Interviewer: The target is Phage-Barnase-EndoU-ColicinE5/D-RelE like nuclease 3 domain-containing protein.

Target sequence: MSTDKVVGIIDEETAELAGIEYTGKIYASSGVIKHIKKKHRCQLSKDIFNDIIDTIKMVLKSPEYIGSHPKKPGKSVEFIKKIDDYILVATELDTKKGYLYVSSMYAIKEAKLESRVNSGRVKQYDG

Starting minibinder: MSPAEREKQARIERLFRETMAEVREGQREEPGDDWRPFAFAEAHDFFRENDDVTEADLERLLARLREAVRQ

All structures and binding outcomes here are computed predictions, not measurements.

Is it true that the binder edit F38→Y would leave predicted binding unaffected?

Designer: Yes, essentially. In the binder's second helix, either ring rests against target G31, K34 and H35, though tyrosine loses contact with K38. The starting design remains the baseline.

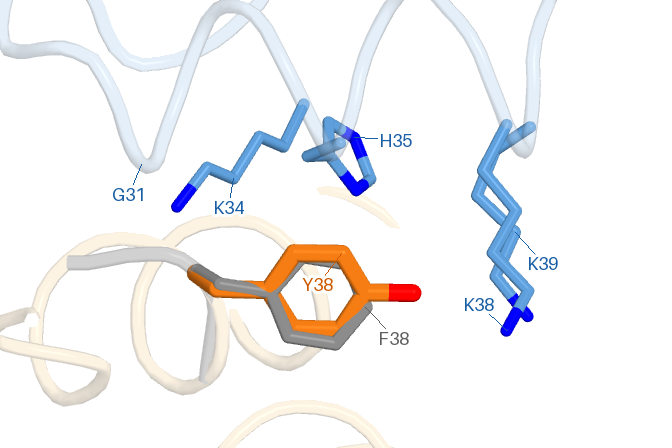
F38→Y beside target G31, K34, H35, K38 and K39, with the old side chain gray, the new one orange and target residues blue. Here and below, any dashes link polar atoms that lie close in one sampled model; only those that persist from model to model count as bonds in the text.

Interviewer: Is predicted binding enhanced in the mutant combining R36→E and E42→V?

Designer: Yes, and it becomes the baseline. Both sit in helix 2. Position 36, previously without a steady contact, now grazes target K97. Valine stays against target H35 but gives up glutamate's hydrogen bond there and its salt bridge to K39. Neither edit can be credited alone.

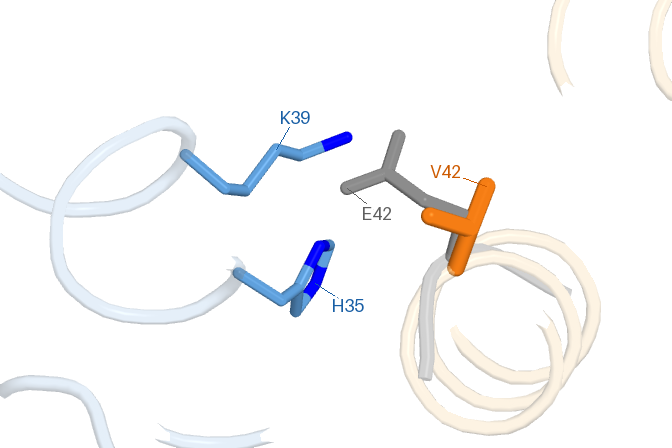
E42→V beside target H35 and K39.

Interviewer: Would P37→A be expected to raise or lower binding relative to that baseline?

Designer: Raise it, most likely, so it carries forward. Proline in helix 2 leans on target S29, whereas alanine brushes S29, G31 and V32. Binder D34 gains a hydrogen bond to target S29, so removing the rigid ring may let the neighboring loop settle.

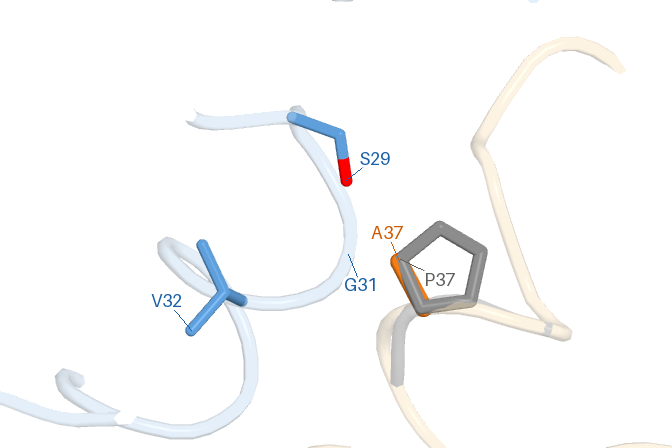
P37→A beside target S29, G31 and V32.

Interviewer: Would P3→R leave modelled binding unaffected?

Designer: Yes, essentially. Neither residue at this helix 1 position makes lasting contact with the target. Proline stays.

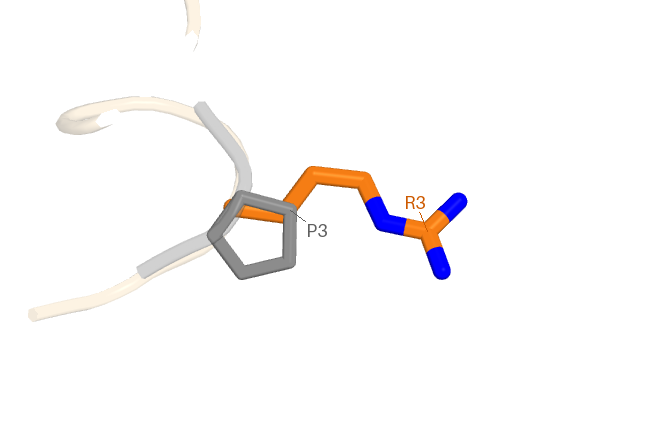
P3→R, with no target residue near enough to draw.

Interviewer: Does N50→Q enhance predicted binding?

Designer: No, it falls sharply. Both residues hydrogen-bond to target K71 through the binder's loop backbone, so the contacts don't explain the loss.

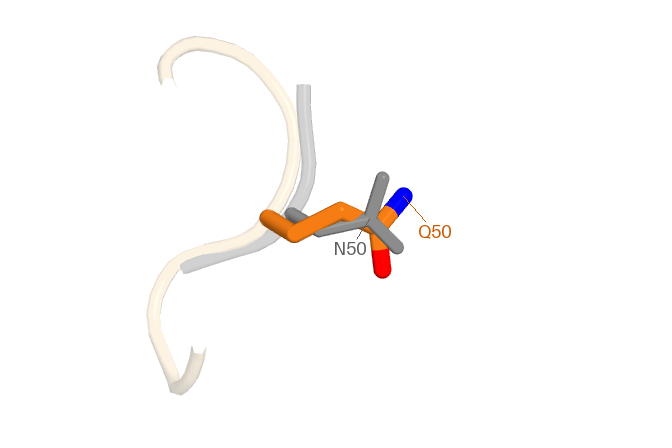
N50→Q, with no target residue near enough to draw.

Interviewer: Would you expect F47→Y to raise or lower binding?

Designer: Lower it, by a lot. This helix 2 ring still lies against target K71 and K72, and tyrosine adds a hydrogen bond to K71's backbone. However, target K72 loses its contact with binder E55 and sits near the positive binder R48, which may outweigh the gain.

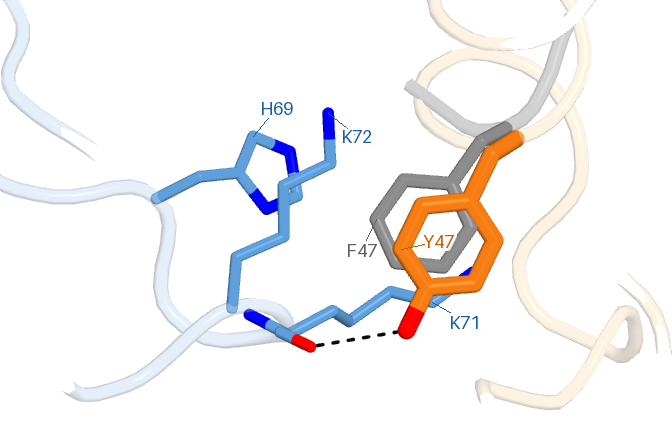
F47→Y beside target H69, K71 and K72.

Interviewer: Is it true that E22→K would leave computed binding unaffected?

Designer: Yes, about the same. Reversing this helix 1 charge removes a salt bridge to target K38, suggesting that the bridge contributes little. The baseline keeps glutamate.

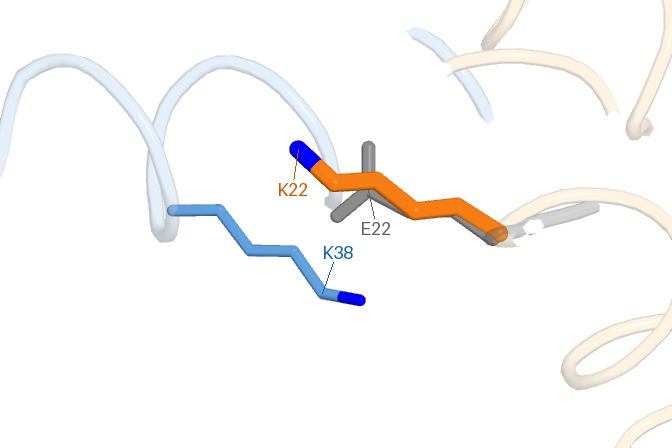
E22→K beside target K38.

Interviewer: Is predicted binding enhanced by G32→N with A41→R?

Designer: No, it is greatly diminished. Loop position 32 loses a faint touch on target T3. In helix 2, alanine nestles against target V32 and H35, while arginine reaches Y101 and forms salt bridges with D4 and D94. The binder shifts, and its E30 and D33 lose their bridges to target K34. Arginine may be too bulky, though the edits aren't separated.

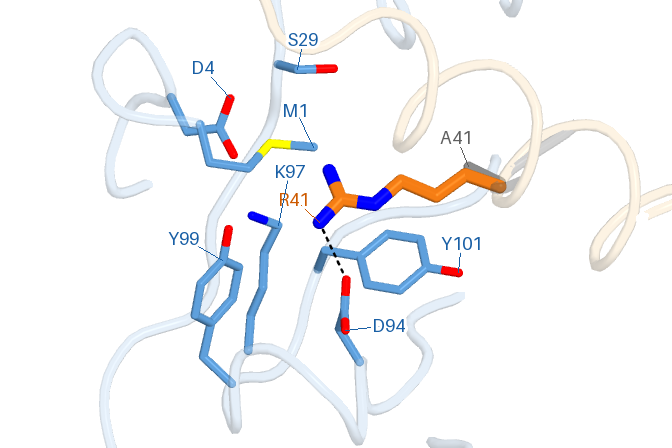
A41→R, with the old binder overlaid on the new pose, near target D4, D94, K97 and Y101.

Interviewer: Should F38→Y together with F40→H raise or lower predicted binding?

Designer: Neither, most likely, so the baseline stands. Tyrosine again keeps the contacts with target G31, K34 and H35. Also in helix 2, histidine loses only phenylalanine's glancing contact with target Y101.

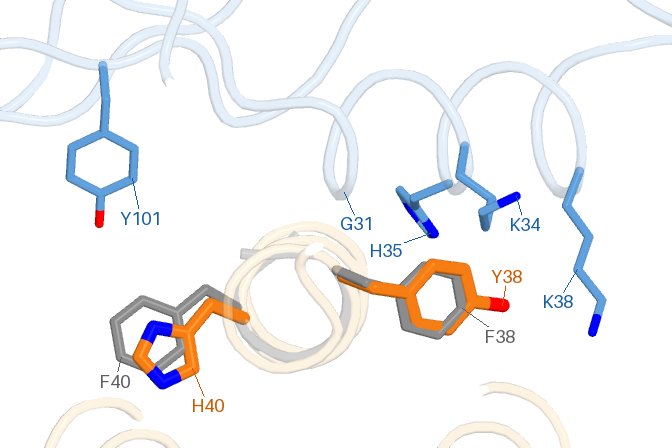
F38→Y and F40→H beside target G31, K34, H35, K38 and Y101.

Interviewer: Would E36→T with H44→I leave modelled binding unaffected?

Designer: No, it would drop steeply. Position 36 has no steady partner either way. H44, in helix 2, sits against target E92 and S103 and hydrogen-bonds to Y101. Isoleucine touches E92 and Y101 but cannot make that bond, and binder R48 and D34 lose hydrogen bonds too. A disrupted polar network is plausible, but either edit could contribute.

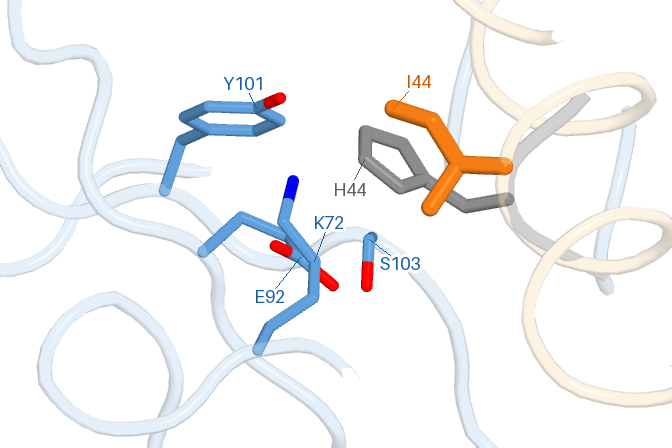
H44→I beside target K72, E92, Y101 and S103.

Interviewer: Is computed binding enhanced in the E22→D mutant?

Designer: No, it is essentially unaltered, and the edit isn't kept. The shorter acid preserves the salt bridge to target K38. Since lysine also fares similarly, this position seems permissive.

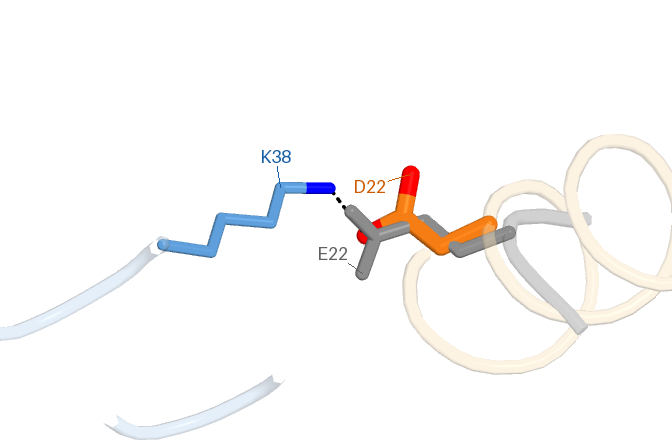
E22→D beside target K38.

Interviewer: Relative to the baseline, would D45→Q be expected to raise or lower binding?

Designer: Lower it, substantially. From helix 2, aspartate hydrogen-bonds to target H35, H40 and S104. Glutamine keeps the H35 bond and leans toward K39, abandoning H40 and S104. This polar site appears to suit a short, charged side chain.

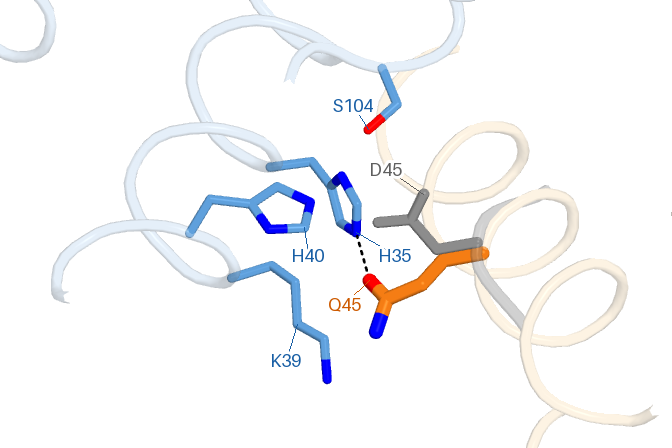
D45→Q beside target H35, K39, H40 and S104.

Interviewer: Is it true that E49→Q would leave predicted binding unaffected?

Designer: No, it would fall a long way. At the end of helix 2, the salt bridge to target K39 fades to a light touch. Binder F47 also loses its backbone bond to target K71, and binder E55 its contact with target K72, so the cost may extend beyond the missing charge.

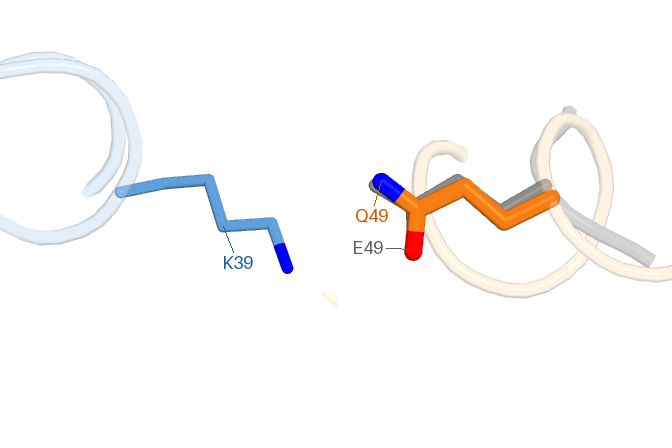
E49→Q beside target K39.

Interviewer: Does V42→N enhance modelled binding?

Designer: Yes, and this mutant becomes the baseline. Valine simply rests on target H35, whereas asparagine hydrogen-bonds to it, so a compact amide may be the better partner. Meanwhile, target K39 trades its salt bridge with binder E49 for one with binder E22.

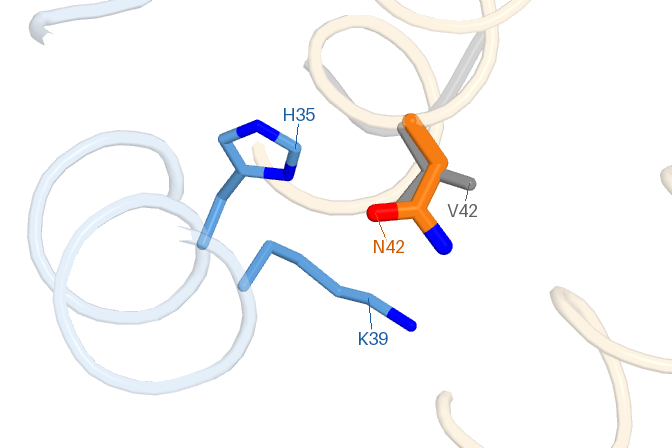
V42→N beside target H35 and K39.

Interviewer: Would D34→T be expected to raise or lower binding?

Designer: Lower it, most likely. This loop aspartate hydrogen-bonds to target S29 and, through its backbone, to S30. Threonine avoids the like charge of target D4 and bonds to target K34, but loses both original bonds, while binder D33 loses its bridge to that lysine. The original network seems worth some repulsion.

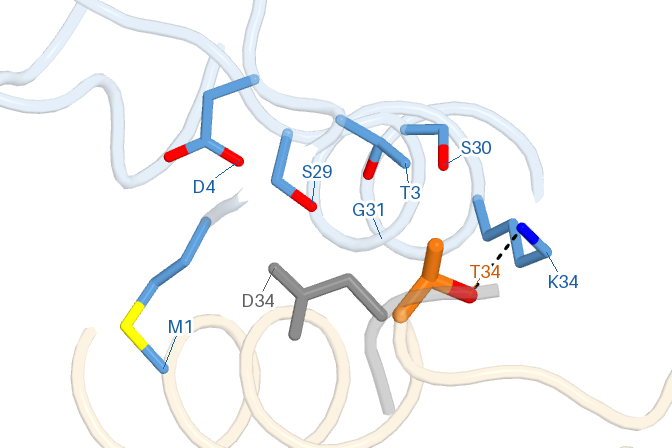
D34→T near target D4, S29, S30 and K34.

Interviewer: Would D34→Y with F38→Q leave predicted binding unaffected?

Designer: No, it would drop heavily. The edits replace both the aspartate bonded to target S29 and S30 and the ring covering target G31, K34, H35 and K38. The mutant can't be placed reliably on the target, so its contacts and each edit's share are unknown.

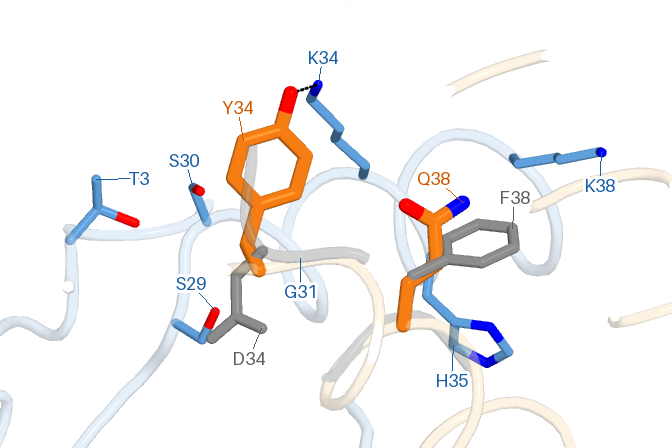
D34→Y and F38→Q with target S29, S30, G31, K34, H35 and K38.

Interviewer: Which design comes out best overall?

Designer: The one carrying R36→E, P37→A and E42→N, the last by way of valine. Its predicted binding is far better than the starting design's, and its interface is modelled with confidence.

Final sequence: MSPAEREKQARIERLFRETMAEVREGQREEPGDDWEAFAFANAHDFFRENDDVTEADLERLLARLREAVRQ

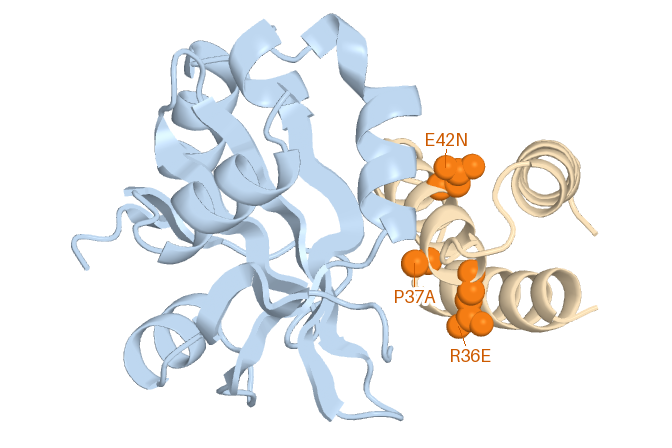
The final complex, with the target pale blue, the binder pale orange and side chains that differ from the start as orange spheres.

Interviewer: What does this target want from a binder?

Designer: The predictions favor a helix laid across target H35 with well-fitted polar groups. Binder D45 supplies a short acid for target H35, H40 and S104, and binder N42 a small amide for H35. Binder H44 and R48 engage the target strands around E92, Y101 and S103, though neither is edited alone.

Along that helix, they favor alanine over proline at 37, an aromatic ring at 38, probably a small residue at 41, phenylalanine over tyrosine at 47, and glutamate over glutamine at 49. In the binder's loops, they favor keeping N50, along with the acids that meet target S29 and K34. Binder positions 3 and 22 tolerate the substitutions tried.

They argue against lengthening binder D45 or N50 to glutamine, and probably against bulk at 41 or a nonpolar residue at 44. An added hydrogen bond or salt bridge may not improve predicted binding when the surrounding contacts are disturbed.